# Interface changes in a minibinder against a DUF1359 domain-containing protein

The target was a DUF1359 domain-containing protein from Ligilactobacillus.

Target sequence: MKMEIEMQERLEICKGKIAELETKLKKDMKRMNRVIESDRGLFNLAHLRSMSLHVHDVCVDLEHWYLMLDVLEHITEEVDDNEDQQ

Starting binder sequence: SSLGKELRQIPQNYISPLLDQYLEEAIKAGGSPEEHAKRIKITEKLKKKVKEIFEEMNEAEEAEEAAAQ

The two are predicted to dock like this:
Amino acid sequence: MKMEIEMQERLEICKGKIAELETKLKKDMKRMNRVIESDRGLFNLAHLRSMSLHVHDVCVDLEHWYLMLDVLEHITEEVDDNEDQQ
Amino acid sequence: SSLGKELRQIPQNYISPLLDQYLEEAIKAGGSPEEHAKRIKITEKLKKKVKEIFEEMNEAEEAEEAAAQ
């Protein structure tokens, strides 16, 4: 009982972090795309690479939470399946 | 030069190679084959998501311009 509630809370926290990071990823990529499409004349690959490194950092964080989600979902499914068999 | 075309391929030119490099370093750090397989799948998921986000933005901008006509 208490373990199932704690695992469900951890699952919801994990999903919330993923949603937050996916929103951040989309926002950061949209900003990068606007800079690419701007008529600045002096835009260069070094600036684009710097922005890409920032997006990469967000992706690394998102990867960690995707891995955590996979772990939590496997634990939750195993508990539910065992109870159904009884 | 055709800078605009090169920049429009950002997932392939800049972000995807960085994600591949991160994956290779994570695998070298160790872990089980099962952990490596999970990391590979998630890396591909991230690369696909990045590509889809750019396509979605381009399609939305084109649709808004067409609707303004």
């Amino acid at each position: 009982m208490k373990m199932e509630i704690e695992m469900q809370e951890r699952l919801e926290i994990c999903k919330g972090k993923i949603a937050e990071l996916e929103t951040k990823l989309k926002k950061d990529m949209k900003r990068m795309n606007r800079v690419i499409e701007s008529d600045r004349g002096l835009f260069n690959l070094a600036h684009l690479r710097s922005m890409s490194l920032h997006v990469h950092d967000v992706c690394v964080d998102l990867e960690h939470w995707y891995l955590m989600l996979d772990v939590l979902e496997h634990i939750t499914e195993e508990v539910d399946d065992n109870e159904d068999q009884q | 030069s055709s800078l605009g075309k090169e920049l429009r391929q950002i997932p392939q030119n800049y972000i995807s190679p960085l994600l591949d490099q991160y994956l290779e370093e994570a695998i070298k750090a160790g872990g089980s084959p099962e952990e490596h397989a999970k990391r590979i799948k998630i890396t591909e998921k991230l690369k696909k998501k990045v590509k889809e986000i750019f396509e979605e933005m381009n399609e939305a901008e084109e649709a808004e311009e067409a609707a303004a006509q």

All structures and outcomes described here were computational predictions, and none was confirmed by experiment.

## 1. Mutant L46->F

L46, on the binder's second helix, lay against target residues C59, L62, E63 and Y66. With L46->F, the mutant underperformed the starting design in silico. It could not be docked with confidence, so the contacts of F46 were unknown. A rigid aromatic ring may have been too bulky for the space that leucine occupied among these neighbours.

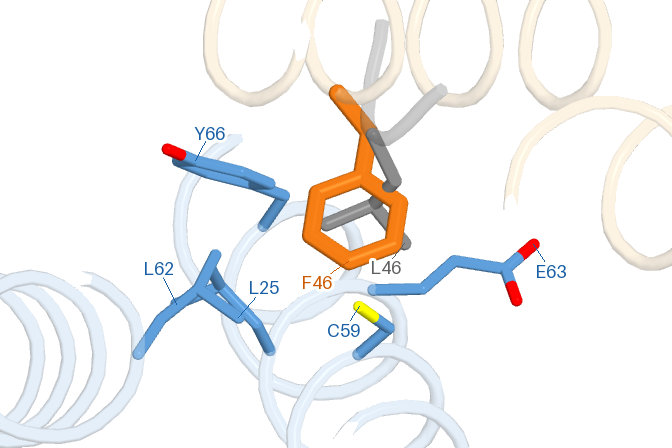
L46->F, with the old binder side chain in gray, the new one in orange and target residues L25, C59, L62, E63 and Y66 in blue. Here and below, any dashes link polar atoms that lie close in one sampled model; the description keeps to bonds found in a majority of the models.

## 2. Mutant L46->K

The change L46->K put a charged residue in place of the same leucine, which touched target C59, L62, E63 and Y66. It was expected to reduce affinity. No reliable binding geometry emerged. Although target E63 offered an opposite charge nearby, the site probably suited a compact hydrocarbon better than an amine that must shed water to enter.

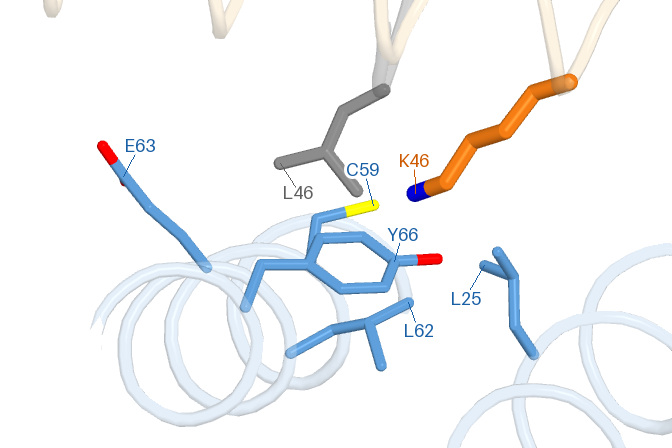
L46->K, superimposed on the parent's pose, with target L25, C59, L62, E63 and Y66.

## 3. Mutant L19->Y

On the binder's first helix, L19->Y replaced a leucine that rested on target H56 and C59. The parent outperformed this mutant in silico. Placement of the binder became uncertain, possibly because the longer phenolic side chain could not be accommodated between the helices.

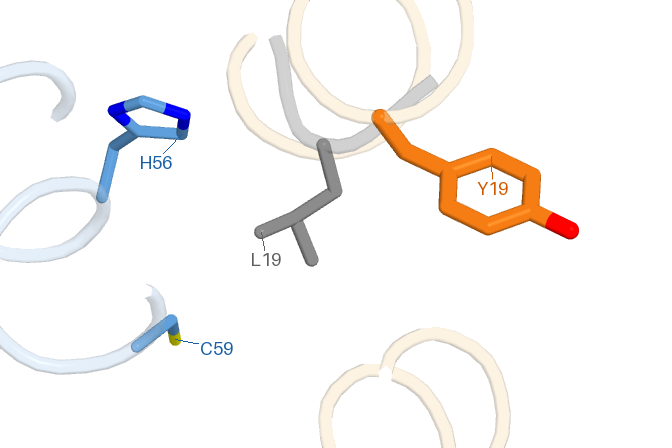
L19->Y, overlaid on the parent's pose, beside target H56 and C59.

## 4. Mutant L19->W

L19->W exchanged the leucine next to target H56 and C59 for the largest aromatic residue. A reduction in affinity was expected. The prediction gave no dependable arrangement of the two chains. Since tryptophan supplies ample nonpolar surface, the result suggested that size and shape mattered here in addition to hydrophobicity.

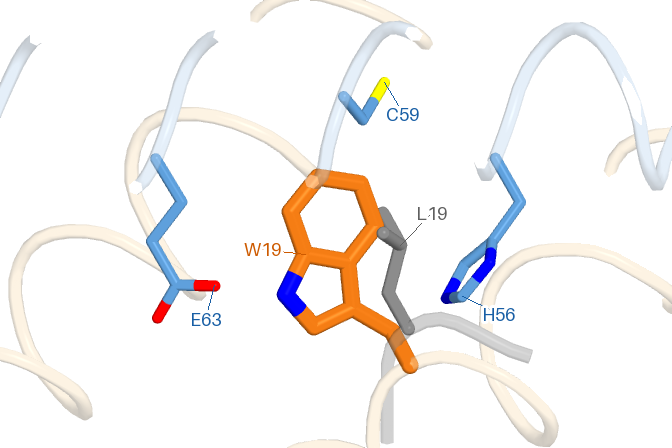
L19->W with target residues H56, C59 and E63.

## 5. Mutant R39->S

Binder R39, on the second helix, formed a salt bridge with target E63, and R39->S made it short and neutral. This mutant underperformed in silico. Its contacts could not be assigned with confidence. Serine lacks both the reach and the charge of arginine, so lost attraction to this acidic part of the target was a plausible cause.

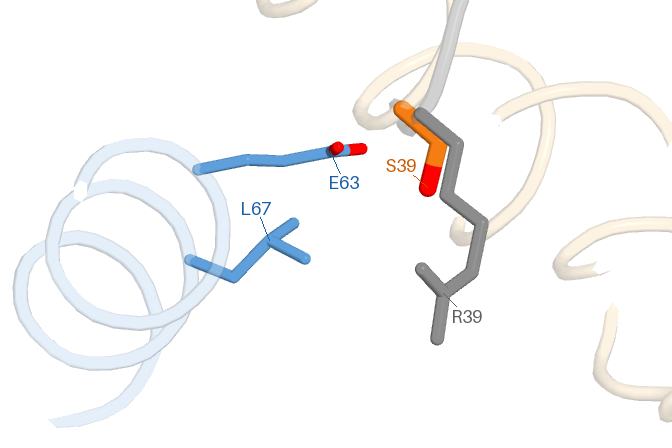
R39->S near target E63 and L67.

## 6. Mutant R8->K

R8->K exchanged one basic residue for another early in the binder's first helix, where arginine paired with target E37. Expected affinity was essentially unchanged, and the parent was retained. K8 made no persistent contact with the target, and binder I15 lost its contact with target S52. The ion pair apparently contributed little in this background.

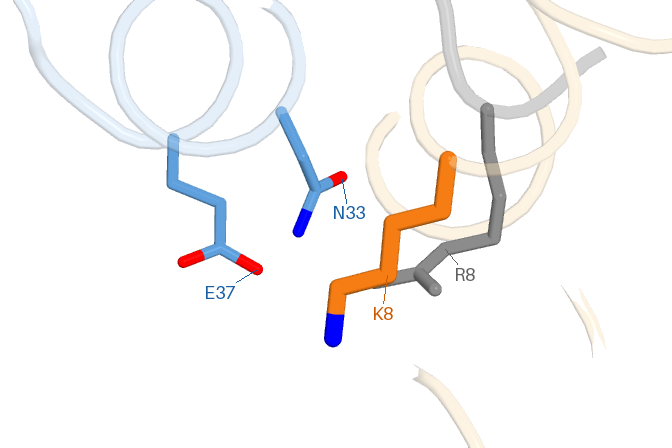
R8->K alongside target N33 and E37.

## 7. Mutant E56->D

Toward the end of the binder's second helix, E56 was salt-bridged to target K26, and E56->D shortened it by one methylene. The mutant performed on a par with the parent in silico and was not adopted. D56 found no stable partner, and binder Y22 no longer lay against target H56. Aspartate probably fell short of the lysine, at little apparent cost.

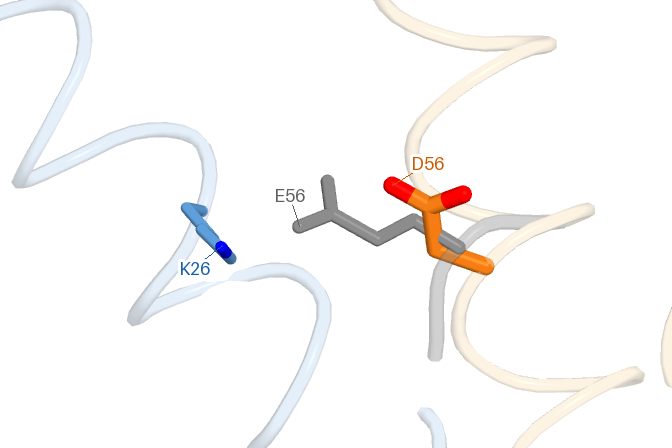
E56->D and target residue K26.

## 8. Mutant V50->I

V50->I added one carbon to a second-helix binder residue that touched target M29. The change was expected neither to enhance nor to reduce affinity appreciably, and valine was kept. I50 preserved the contact with M29 and also reached target C59. There seemed to be room for a slightly larger branched side chain, but little to gain from filling it.

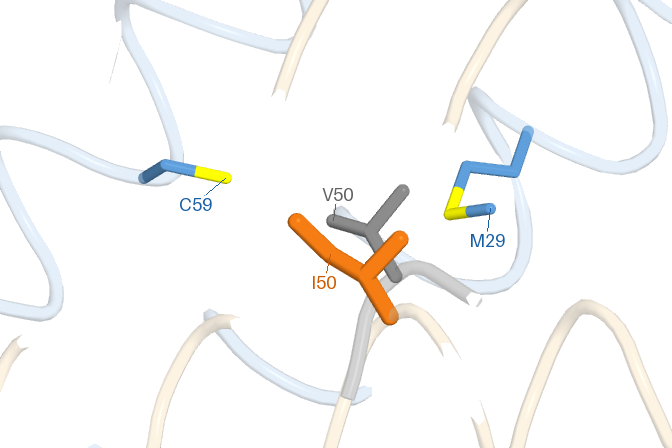
V50->I with target M29 and C59.

## 9. Mutant L19->P

L19->P introduced proline into the binder's first helix at the leucine contacting target H56 and C59. In silico, the mutant underperformed its parent. No well-defined complex was obtained. Proline lacks the amide hydrogen needed for helical hydrogen bonding, so it may have distorted the helix as well as removing leucine's packing.

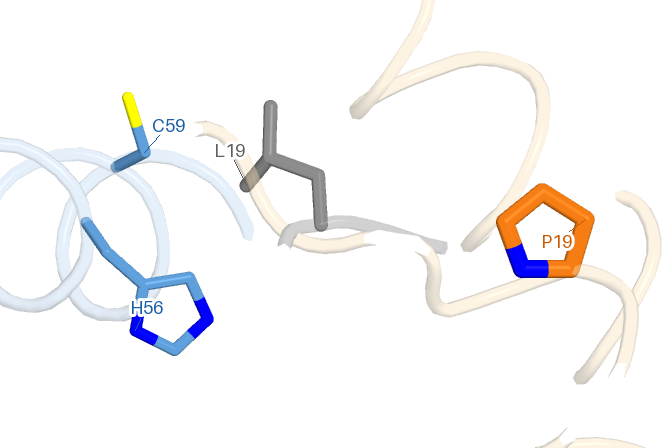
L19->P, placed on the parent's pose, with target H56 and C59.

## 10. Mutant F54->K

The ring of binder F54, on the second helix, sat against target M29 and M32. Its replacement in F54->K was expected to reduce affinity. The position of the mutant on the target was unresolved. Methionines pack well against aromatic rings, and a charged lysine was probably a poor match for this nonpolar patch.

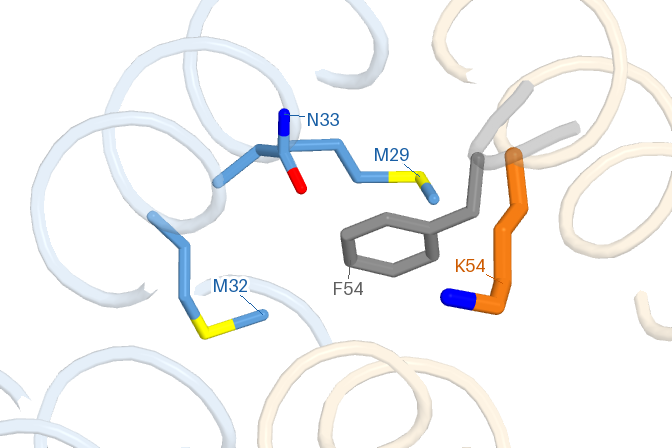
F54->K next to target M29, M32 and N33.

## 11. Mutant E56->N

E56->N removed the charge from the binder glutamate that paired with target K26. Mutant and parent were comparable in silico, so the parent stayed. N56 had no lasting target contact, and the packing of binder Y22 against target H56 was again lost. Together with E56->D, this implied that the salt bridge was dispensable, as ion pairs exposed to water often are.

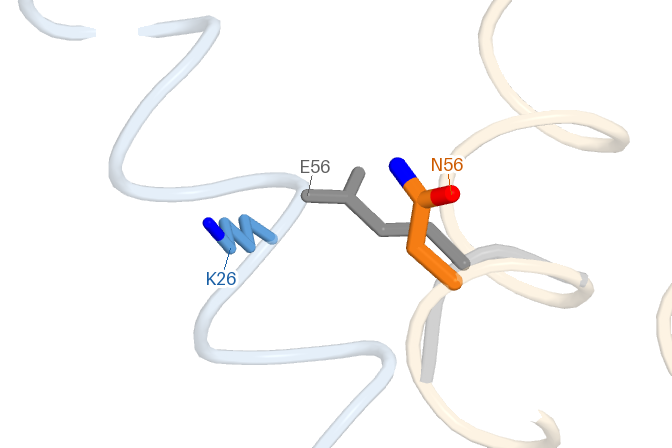
E56->N shown with target K26.

## 12. Mutant Y14->L

In the binder's first helix, Y14 leaned on target L48, and Y14->L swapped its ring for an aliphatic group. No clear shift in affinity was expected, and the change was not carried forward. L14 touched target M32 and S52 in addition to L48. These extra contacts may only have compensated for the surface lost with the ring.

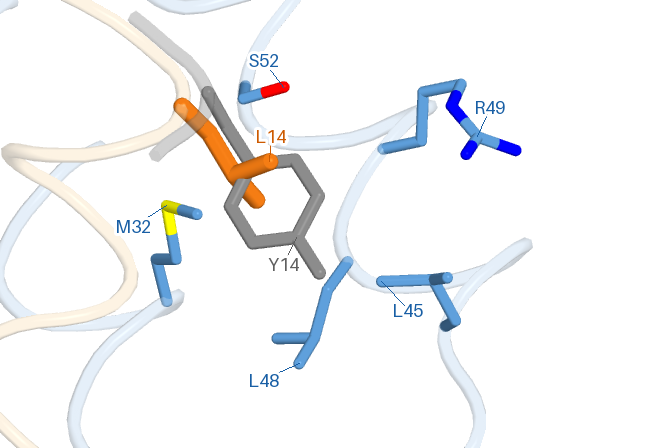
Y14->L among target M32, L45, L48, R49 and S52.

## 13. Mutant L19->T

L19->T substituted a small polar residue for the binder leucine that met target H56 and C59. The mutant underperformed in silico, and its mode of binding was left undetermined. Threonine offers less nonpolar surface and favors helices less than leucine. With both larger and smaller replacements disfavored, the position appeared to prefer a medium-sized, helix-forming aliphatic residue.

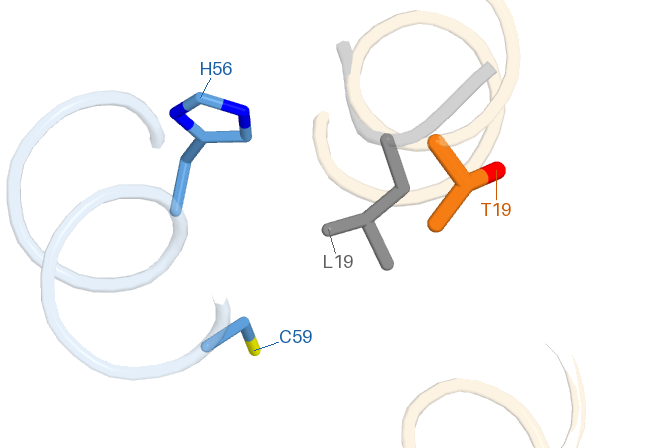
L19->T, superimposed on the parent's pose, near target H56 and C59.

## 14. Mutant Y22->R

Binder Y22, on the first helix, contacted target H56, V60 and E63 and formed a hydrogen bond with target H64. The Y22->R mutant outperformed the starting design in silico and became the new parent.

R22 kept the packing against target V60 and formed a salt bridge with E63, but lacked the contacts with H56 and H64. Elsewhere, binder I15, L18 and L19 lost contact with target S52, L53 and C59, respectively. Arginine can lay its hydrocarbon stem on a nonpolar residue while its tip engages an acid, and that pairing probably outweighed the losses.

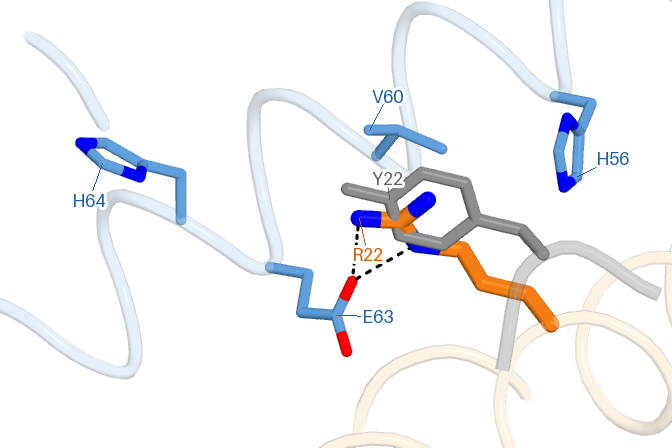
Y22->R with target H56, V60, E63 and H64.

## 15. Mutant R39->E

In the parent carrying R22, R39->E reversed the charge of the other binder arginine bridged to target E63. This was expected to reduce affinity. No trustworthy model of the interface resulted. Like serine, glutamate removed a long cationic side chain, and it may also have been repelled by target E63.

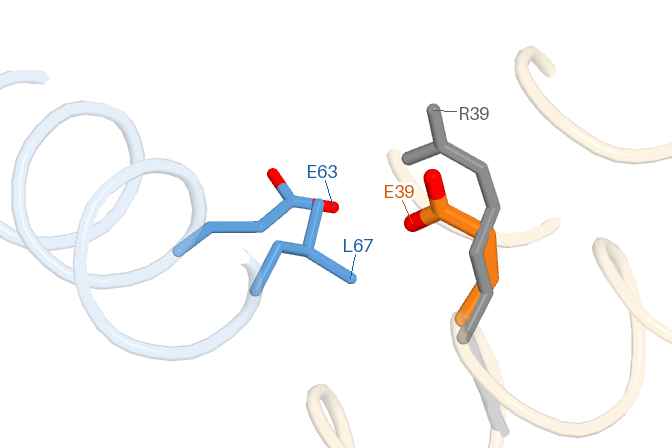
R39->E beside target E63 and L67.

## 16. Mutant K45->R

K45->R altered a lysine on the binder's second helix that lay along target Y66. The mutant roughly matched the parent in silico, and lysine was retained. R45 rested on the same tyrosine, suggesting that either long, basic side chain could cover the ring.

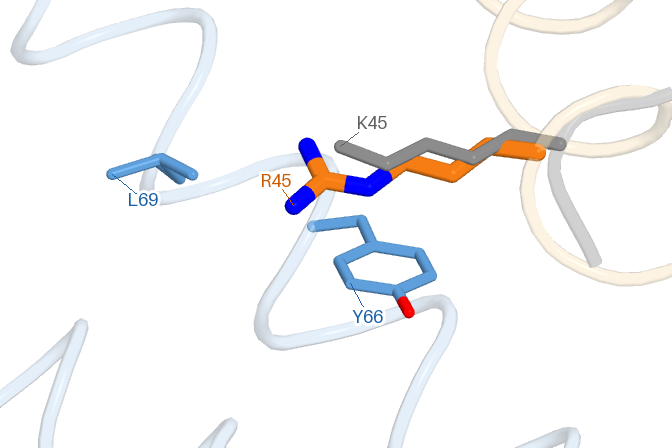
K45->R with target Y66 and L69.

## 17. Mutant L46->F

L46->F was made again, now in the R22 background, where binder L46 still touched target C59, L62, E63 and Y66. The mutant underperformed this parent in silico by a wide margin. Once more, the complex could not be modelled confidently. The apparent restriction on side-chain shape thus persisted after the change at binder position 22.

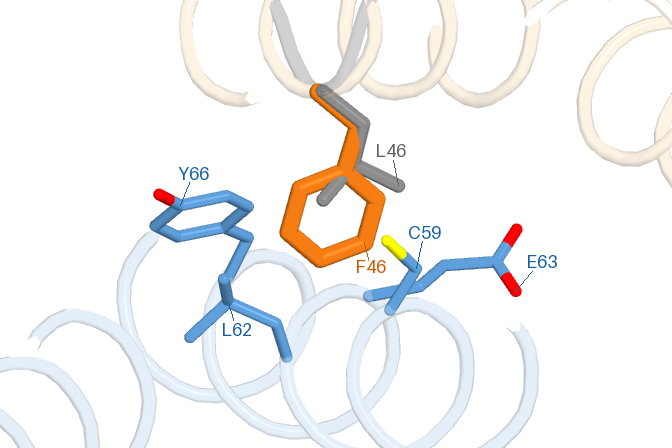
L46->F, overlaid on the parent's pose, with target C59, L62, E63 and Y66.

## 18. Mutant Y14->I

In the current parent, binder Y14 only grazed target S52, and Y14->I replaced it with a β-branched aliphatic residue. The change was expected to enhance affinity greatly and was kept.

I14 packed against target R49 and S52. Along the same helix, binder R8 gained a hydrogen bond to target N33, while binder P11 and I15 picked up contacts with target L48 and S52, respectively. Binder I10 lost its contact with target I36, and a like-charge approach between binder E61 and target E37 disappeared. Isoleucine may have allowed the first helix to settle more snugly. Because Y14->L had been neutral in a different parent, the effect of branching could not be separated from a dependence on R22.

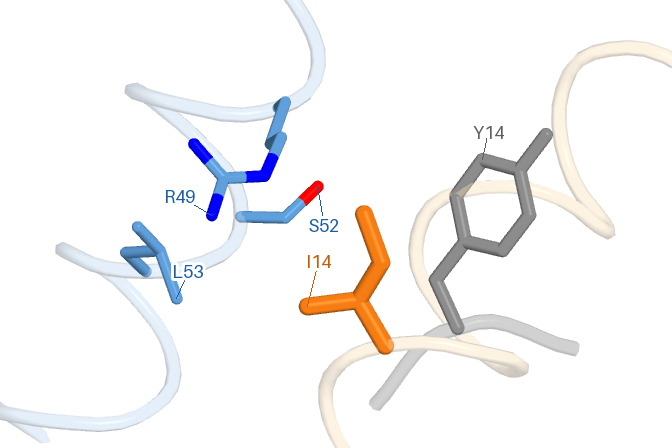
Y14->I near target R49, S52 and L53.

## Final design and target preferences

The best design carried Y14->I + Y22->R. It far outperformed the starting design in silico, and its interface was predicted with confidence.

Final binder sequence: SSLGKELRQIPQNIISPLLDQRLEEAIKAGGSPEEHAKRIKITEKLKKKVKEIFEEMNEAEEAEEAAAQ

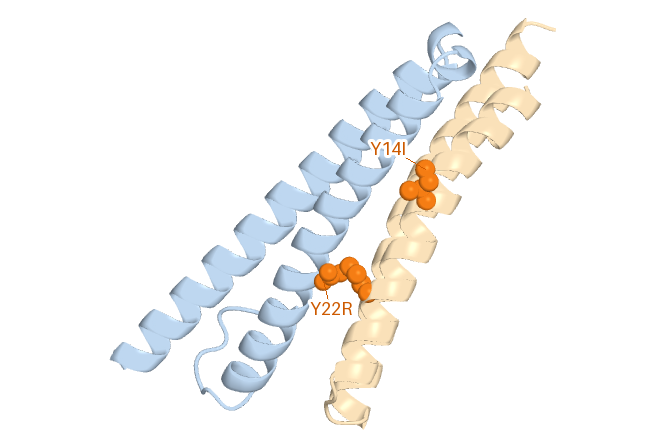
The final complex, with the target in pale blue, the binder in pale orange and the side chains from Y14->I + Y22->R as orange spheres.

The predictions favored a closely fitted nonpolar core, with binder L46 among target C59, L62, E63 and Y66, binder L19 against target H56, and aromatic binder F54 on target M29 and M32. Binder I42, I53 and M57 extended this surface but were not varied. Isoleucine was preferred to tyrosine at binder position 14, facing target R49 and S52.

Near target E63, the predictions favored arginine at binder positions 22 and 39. In the final model, R22 held the salt bridge and also hydrogen-bonded to target H64, whereas R39 lay against target L67, so length may have mattered along with charge. Binder positions 8, 45, 50 and 56 tolerated the conservative changes tried, without clear benefit.

The predictions argued against aromatic residues, proline or threonine at binder position 19, phenylalanine or lysine at 46, lysine at 54, and serine or glutamate at 39.